The target is bacterial ribosomal protein L14.

Target sequence: MKIEHLALMMKDPVAAAKWYSDNLRFTVIKQMNISPFAHFIADHPKKILLEIFRLPDKIVPDYRSLDPVIMHLGFSVLDIETTYQKLVSAGAEVVSEISVSENGDKMAMLRDPWGLPIQLIKRGMSLV

Starting binder: SKAAAEKYLDKALDVVDKLYNGYSEKNLIKLIDLAVELAKEVIKLDDKELVKRLRFIQEIIQELLKVSGTKDPEVLRKAKRAEKYANRVFAKQ

Co-folded model of the target and the binder:
């Protein structure tokens, strides 16, 4: 078996899908133009699928109040400095600036425009 | 053909995955060579998705040239050739 997708409720699935496509190289694979506005977006290699949707009878979490250590999206990046500046210019909020960990990884913690924690990682040594 | 383009794309995406796990000049050259072959197939097609995939591969090459800081004349020459082939595809749009 393999992970097929991760599903996230967001206040504006259409705007979120666009933001991730414009800024994090996601591609919309499938979308609904009516409620729940489910957008299935894939990372560029099409290995990880996100479902972004909104059910009208459910409360969307306040991601901005969520401690990033509880849940976040981690992105492997080639040029962390340029990507960090690009995302902030595109409306991402800074939680932690770029730093170097003791094992040589470069990391930053941001939030997308809706408060969802996103981590940028340039690993010194590959996890997989 | 579309099948040939998809085969080159799959190989290029495998090399991109390796490059995310660690830069090597050997893999950058391999990616550049695959990008040329992909562009040669995509120009024959009317497939907007494959054009987007080629654009992604070309952007990754440019990002890696920047981050690596390579001055190797052969790498730079191959990268210029790949950009030329990709630009022919983009101009057709």
């Amino acid at each position: 078996m393999k992970i097929e997708h991760l599903a996230l409720m967001m206040k504006d699935p259409v705007a979120a899908a666009k933001w991730y496509s414009d800024n994090l190289r996601f591609t919309v694979i499938k979308q609904m133009n009516i409620s729940p506005f489910a957008h299935f977006i894939a990372d560029h290699p099409k290995k990880i699928l996100l479902e972004i949707f909104r059910l009208p009878d459910k409360i969307v979490p306040d991601y901005r109040s969520l401690d990033p250590v509880i849940m976040h999206l981690g992105f492997s990046v080639l040029d962390i400095e340029t990507t960090y500046q690009k995302l902030v210019s595109a409306g991402a909020e800074v939680v932690s600036e770029i730093s170097v960990s003791e094992n040589g990884d470069k990391m930053a913690m941001l939030r997308d425009p809706w408060g969802l924690p996103i981590q940028l990682i340039k690993r010194g040594m590959s996890l997989v | 053909s579309k099948a040939a383009a998809e085969k080159y794309l799959d190989k290029a995406l495998d090399v991109v995955d390796k490059l995310y796990n660690g830069y090597s000049e050997k893999n950058l050259i391999k990616l550049i060579d695959l990008a040329v072959e992909l562009a040669k197939e995509v120009i024959k097609l009317d497939d907007k998705e494959l054009v987007k995939r080629l654009r992604f591969i070309q952007e990754i090459i440019q990002e890696l040239l920047k981050v690596s800081g390579t001055k190797d004349p052969e790498v730079l020459r191959k990268a210029k050739r790949a950009e030329k082939y990709a630009n022919r595809v983009f101009a057709k749009q």

Every structure and every effect on binding here is computed, not measured, and reflects how a structure prediction model judges the interface.

## Candidate 1: I60E

Binder I60, on helix 3, rests against target L78. Predicted binding by the I60E variant trails that of the starting design, which remains the current lead. The variant cannot be placed reliably on the target, so its contacts are unknown. Glutamate may give up the nonpolar contact without putting its charge in a useful position.

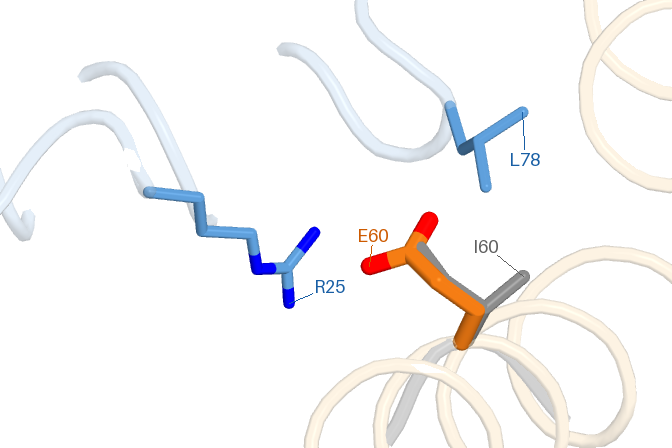
I60E is laid onto the earlier design's pose near target R25 and L78, with the old side chain gray, the new one orange and target residues blue. Throughout, dashed lines are the polar contacts of just the one model drawn; some don't hold up in repeat predictions, and the text doesn't count them.

## Candidate 2: L64F

One turn along helix 3, binder L64 also meets target L78. With L64F in place, predicted binding falls, and leucine stays. No dependable arrangement of the complex emerges. Both side chains are hydrophobic, so the likely difficulty is the size or flat shape of the ring.

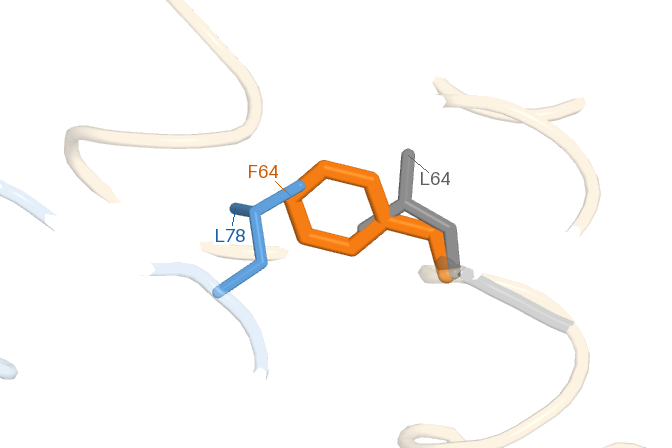
L64F is overlaid on the earlier design's pose beside target L78.

## Candidate 3: L19I

Binder L19, on helix 1, only grazes target L78. Following L19I, the complex is predicted to be less stable, and the change is dropped. The binder's placement is uncertain, leaving no contacts to interpret. Isoleucine branches closer to the backbone than leucine, which might disturb packing around this helix.

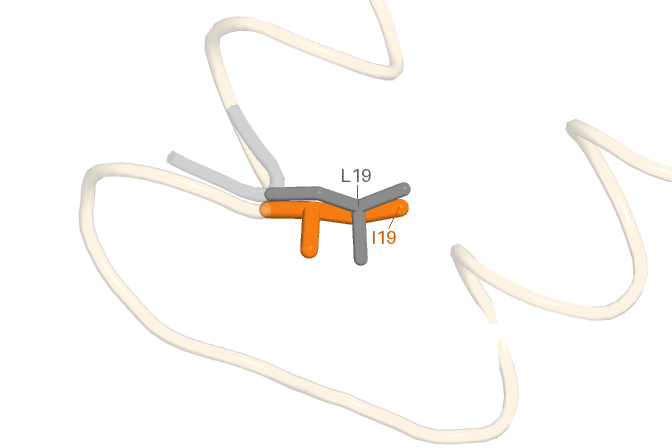
L19I is shown on the earlier design's pose, with no target residue near enough to draw.

## Candidate 4: F56W

Binder F56, on helix 3, lies against target R25 and H44. The model estimates that F56W boosts binding, and this candidate becomes the current lead.

W56 keeps those partners and reaches target F26. Elsewhere, binder L13 gains contact with target H44, while binder D17 loses its salt bridge to target K47 and binder I60 parts from target L78. The broader indole ring probably covers this patch well enough to outweigh the losses.

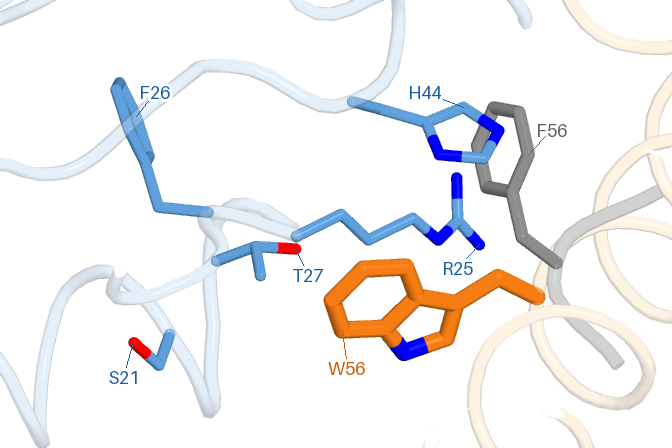
F56W is shown with target S21, R25, F26, T27 and H44.

## Candidate 5: E49S

In the current lead, binder E49 on helix 3 just brushes target T27. E49S leaves the binder no more or less sticky toward the target in the prediction, so it is not carried forward. S49 has no consistent target partner, and the glutamate it replaces apparently contributes little.

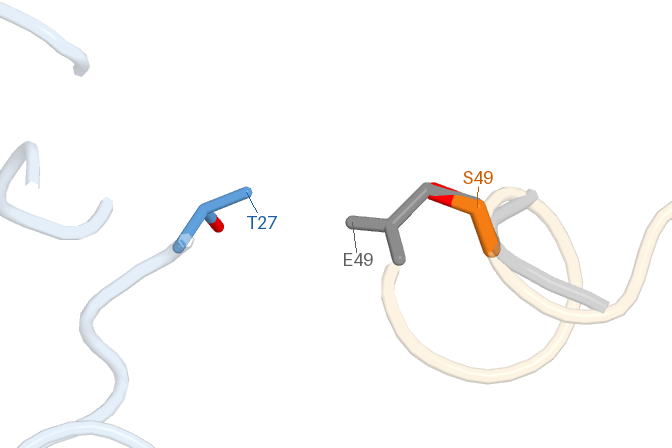
E49S is shown with target T27.

## Candidate 6: R53Q

Binder R53, on helix 3, hydrogen-bonds to the backbone of target H44 but sits near the positive charge of target K46. Predicted binding by the R53Q variant far surpasses that of the current lead. The change is kept alongside F56W.

Q53 hydrogen-bonds to target T27 and H44. Binder D17 now settles against target P45 and K47, and binder Y20 gains a backbone hydrogen bond with target S76. A neutral amide likely preserves hydrogen bonding while removing the repulsion between like charges.

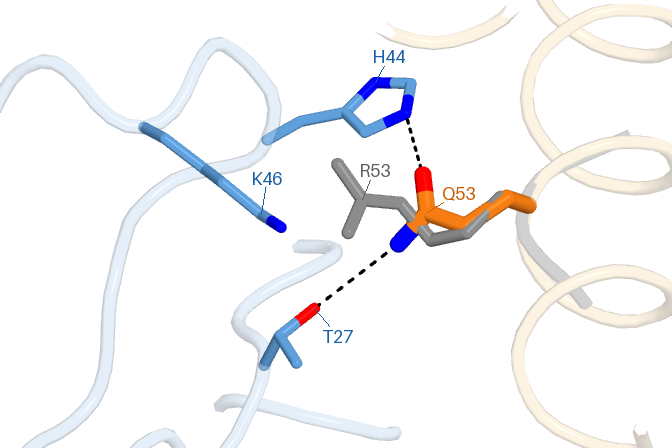
R53Q is shown with target T27, H44 and K46.

## Candidate 7: I57P

Binder I57, on helix 3, makes only glancing contact with target H44. With I57P in place, computed binding falls sharply, and the current lead stands.

P57 has no lasting target contact. Binder V16 and Y20 gain contacts with target H44, but Y20 loses its backbone hydrogen bond with target S76 and its packing against target V77. Binder Q53 also loses its bond to target T27. Proline lacks the backbone NH that a helix relies on, so it probably distorts helix 3 and shifts the wider interface.

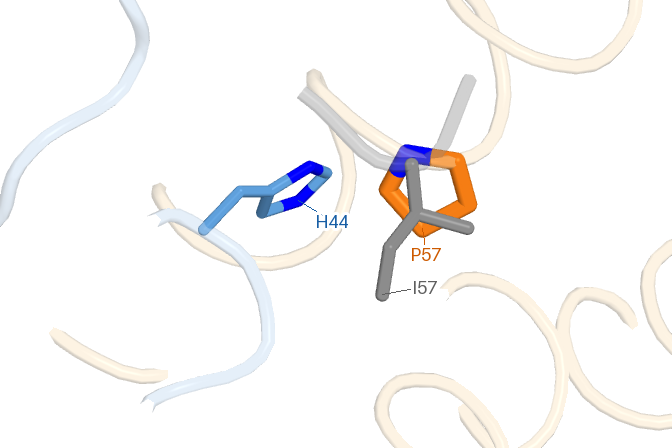
I57P is shown with target H44.

## Candidate 8: N21W

Binder N21, on helix 1, forms a backbone hydrogen bond with target S126. Following N21W, the modelled complex is much less stable, so asparagine is retained. The prediction offers no trustworthy binding geometry. One possibility is that a bulky indole cannot fit where the binder approaches this target loop so closely.

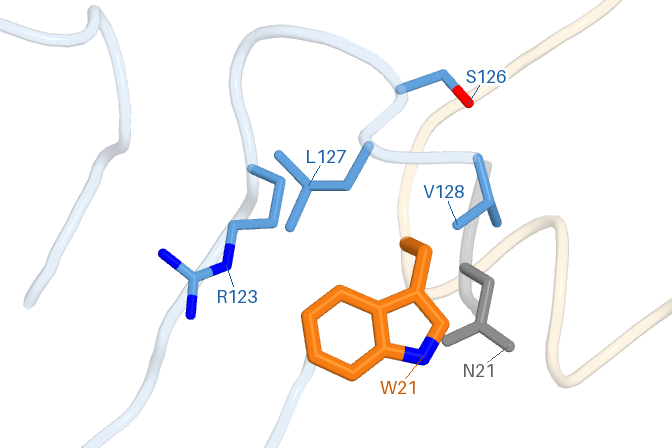
N21W is shown with target R123, S126, L127 and V128.

## Candidate 9: V16F

Binder V16, on helix 1, lightly touches target H44 and P45. The model estimates that V16F greatly diminishes binding, and the change is set aside. F16 packs more fully against both target residues, so the contacts alone do not explain the loss. The ring may crowd a space better suited to a small side chain.

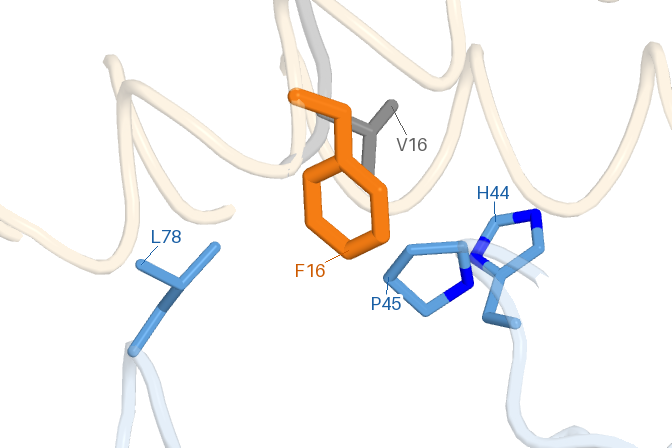
V16F is shown with target H44, P45 and L78.

## Candidate 10: K52R

Binder K52, on helix 3, skims target F26 and T27. K52R is predicted to leave the binder about as sticky as before, and the current lead is unchanged. R52 makes similarly faint contact with target S21 and F26. Exchanging one long, positive side chain for another seems to preserve whatever this position supplies.

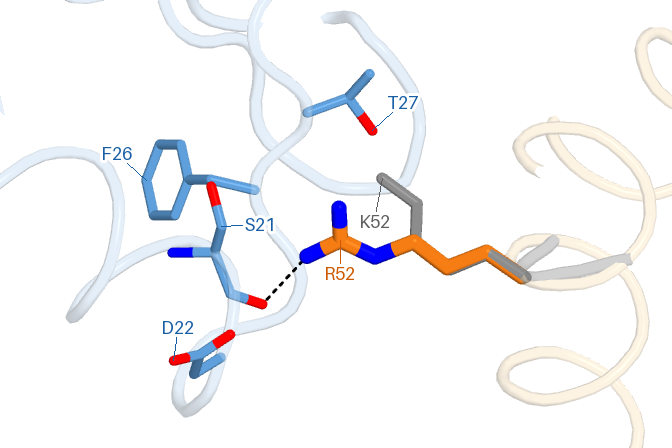
K52R is shown with target S21, D22, F26 and T27.

## Candidate 11: K52N

The same binder lysine, at the fringe of target F26 and T27, now becomes asparagine. Predicted binding by the K52N variant lags far behind that of the current lead, so lysine stays. The model cannot settle on how this variant docks. Lysine's faint contacts do not account for so large a drop, but the lost charge or asparagine's weaker preference for helices could contribute.

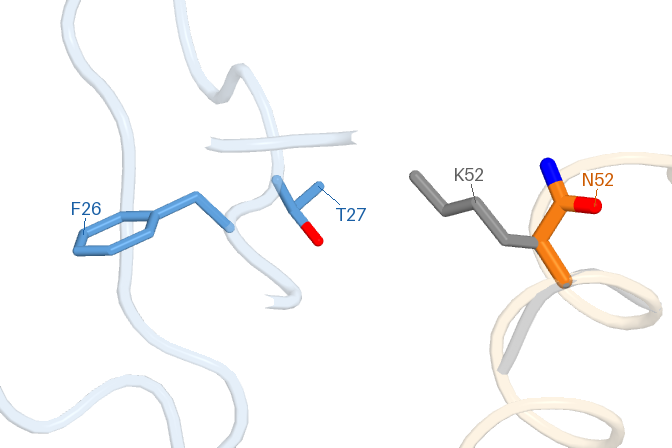
K52N is overlaid on the earlier design's pose near target F26 and T27.

## Candidate 12: I60D

In the current lead, binder I60 on helix 3 leans on target L78. With I60D in place, predicted binding rises. The change joins F56W and R53Q in the current lead.

D60 still contacts target L78 and adds a salt bridge to target R25 and a hydrogen bond to target H44. Binder V16 and Y20 gain packing against target H44, and Y20 hydrogen-bonds to target R25, although binder Q53 loses its bond to target H44.

The carboxylate likely satisfies polar groups that isoleucine cannot. Glutamate's poorer showing in candidate 1 may reflect its extra length, but that candidate also lacks F56W and R53Q, so the comparison does not isolate length.

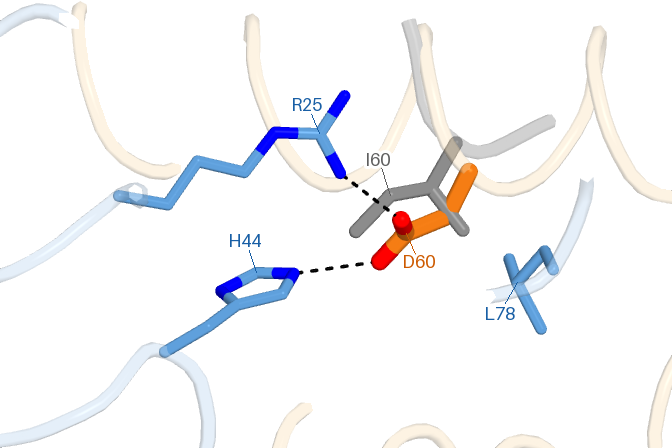
I60D is shown with target R25, H44 and L78.

## Candidate 13: L19M

Binder L19 on helix 1 still has only marginal contact with target L78. Following L19M, the complex is expected to be far less stable, and leucine is kept.

M19 brushes target L78 and K122. Binder N21 gains contacts with target S126, and binder E49 hydrogen-bonds to target T27. However, binder L13 leaves target P45 and K46, and binder D14 loses its salt bridge to target K47. Together with L19I, this suggests that leucine's shape helps seat helix 1 against the target.

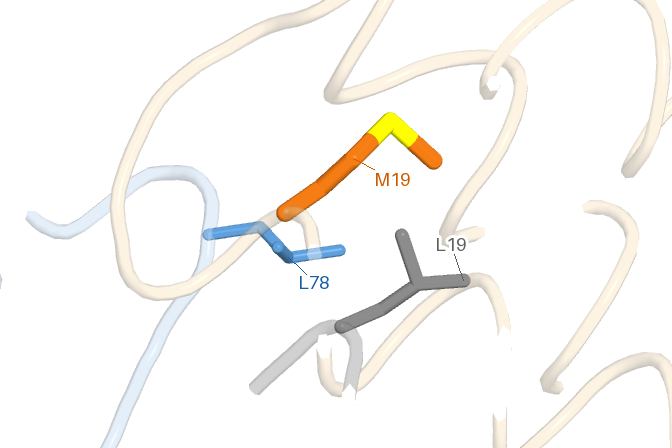
L19M is shown with target L78.

## Candidate 14: K52L

Binder K52 on helix 3, just within reach of target F26 and T27, becomes leucine. The model estimates that K52L weakens binding, and the current lead holds. L52 makes no persistent target contact. Because leucine suits helices well, the results at this position hint that positive charge or length matters, although no salt bridge to the target explains why.

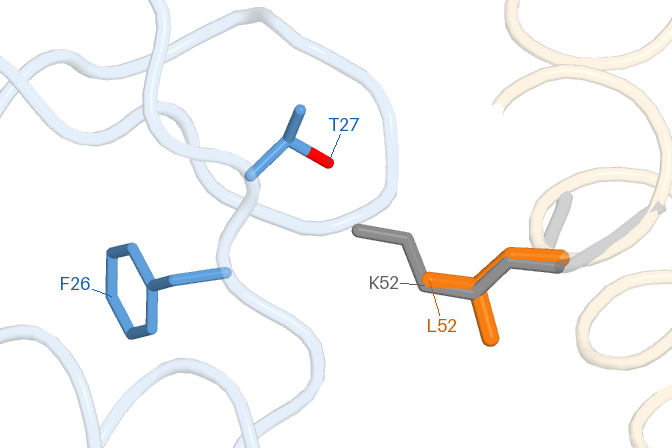
K52L is shown with target F26 and T27.

## Candidate 15: D60F

Binder D60, on helix 3, pairs with the charge of target R25, hydrogen-bonds to target H44 and touches target L78. D60F renders the binder much less sticky in the prediction, so aspartate remains. No reliable bound structure is found. Phenylalanine can replace neither the salt bridge nor the hydrogen bond, and may also be too large for the site.

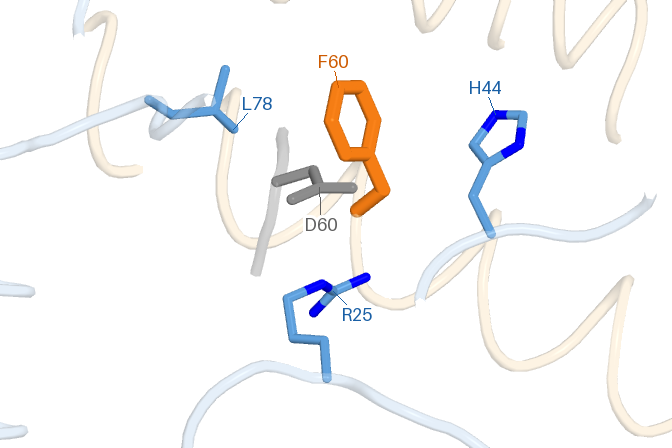
D60F is shown with target R25, H44 and L78.

## Candidate 16: E63F

Binder E63, on helix 3, forms a salt bridge with target R25 and lies against target L78. Computed binding by the E63F variant falls far short of the current lead's, and the change is discarded.

F63 contacts target L78 and D79, but the salt bridge is gone. Binder Y20 switches its hydrogen bond from target R25 to H44, and trades packing against target H44 and S76 for P45. Binder E49 gains a bond to target T27. The new contacts probably cannot make up for the weakened polar network around target R25.

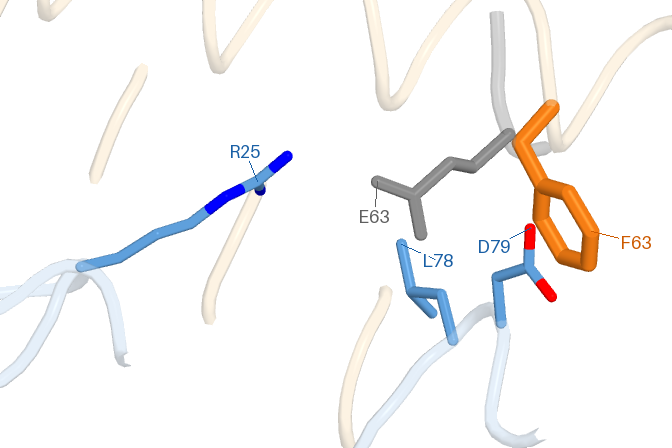
E63F is shown with target R25, L78 and D79.

## Candidate 17: L64Y

Binder L64 on helix 3 sits against target L78. With L64Y in place, modelled binding drops, and leucine is retained. Y64 still meets target L78, but binder D60 no longer does, and binder Y20 loses its packing against target H44. As with L64F, an aromatic ring seems to fit less well, here perhaps by displacing its neighbors.

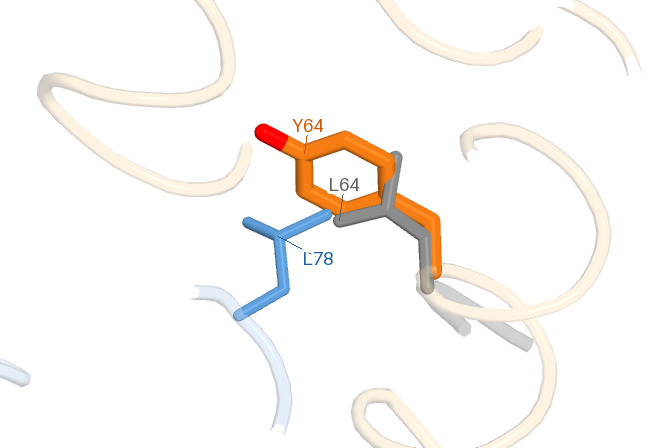
L64Y is shown with target L78.

## Candidate 18: K52R

Binder K52 on helix 3, which grazes target F26 and T27, becomes arginine again, now with D60 present. Following K52R, the complex is predicted to be about equally stable, and the change is not adopted. R52 hydrogen-bonds to the backbone of target F26. That bond may only repay the cost of ordering a flexible side chain and displacing water.

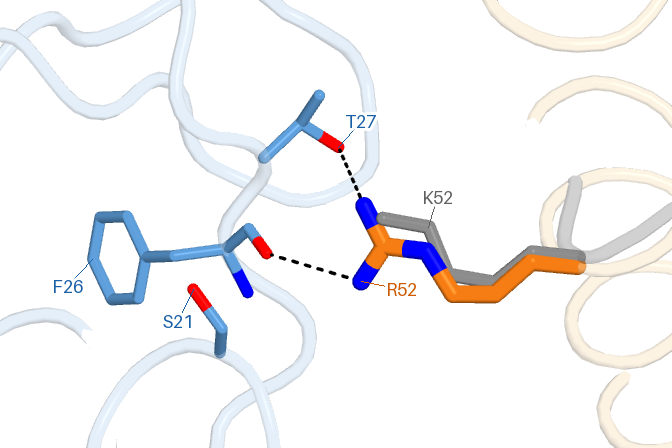
K52R is shown with target S21, F26 and T27.

## Final design

The best design overall is candidate 12, carrying F56W, R53Q and I60D. It is predicted to bind far better than the starting design, and its interface is modelled with confidence.

Final binder: SKAAAEKYLDKALDVVDKLYNGYSEKNLIKLIDLAVELAKEVIKLDDKELVKQLRWIQEDIQELLKVSGTKDPEVLRKAKRAEKYANRVFAKQ

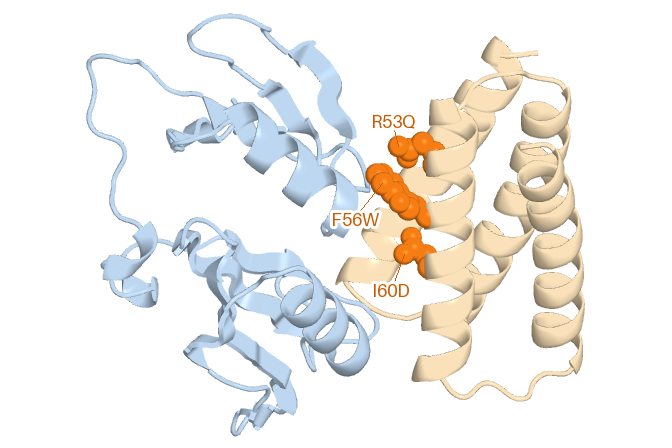
The whole final complex is shown with the target pale blue, the binder pale orange and the side chains that differ from the start as orange spheres.

## What this target wants

The predictions favor a binder whose helices 1 and 3 surround target R25, H44 and L78. On helix 3, acidic binder residues E59, D60 and E63 form salt bridges with target R25, while the broad ring of binder W56 covers target R25 and H44. Binder position 53 does better with a neutral amide that bonds to target T27 than with a positive charge near target K46. Binder L64 supplies aliphatic packing against target L78, and binder K66 and V67 contact target D79, though neither of those two is varied.

On helix 1, binder L13, V16 and D17 line the target loop from H44 to K47, binder D14 pairs with target K47, and binder Y20 spans target R25, H44 and S76 through L78. Among the substitutions tried on this helix, the predictions favor keeping the small valine at 16, leucine at 19 and asparagine at 21.

Binder position 49 tolerates serine, while position 52 does best with lysine or arginine despite its light contact. The predictions argue against proline within helix 3, against reshaping binder L19, and against the aromatic replacements tried at binder positions 16, 21, 60, 63 and 64, even where they add packing.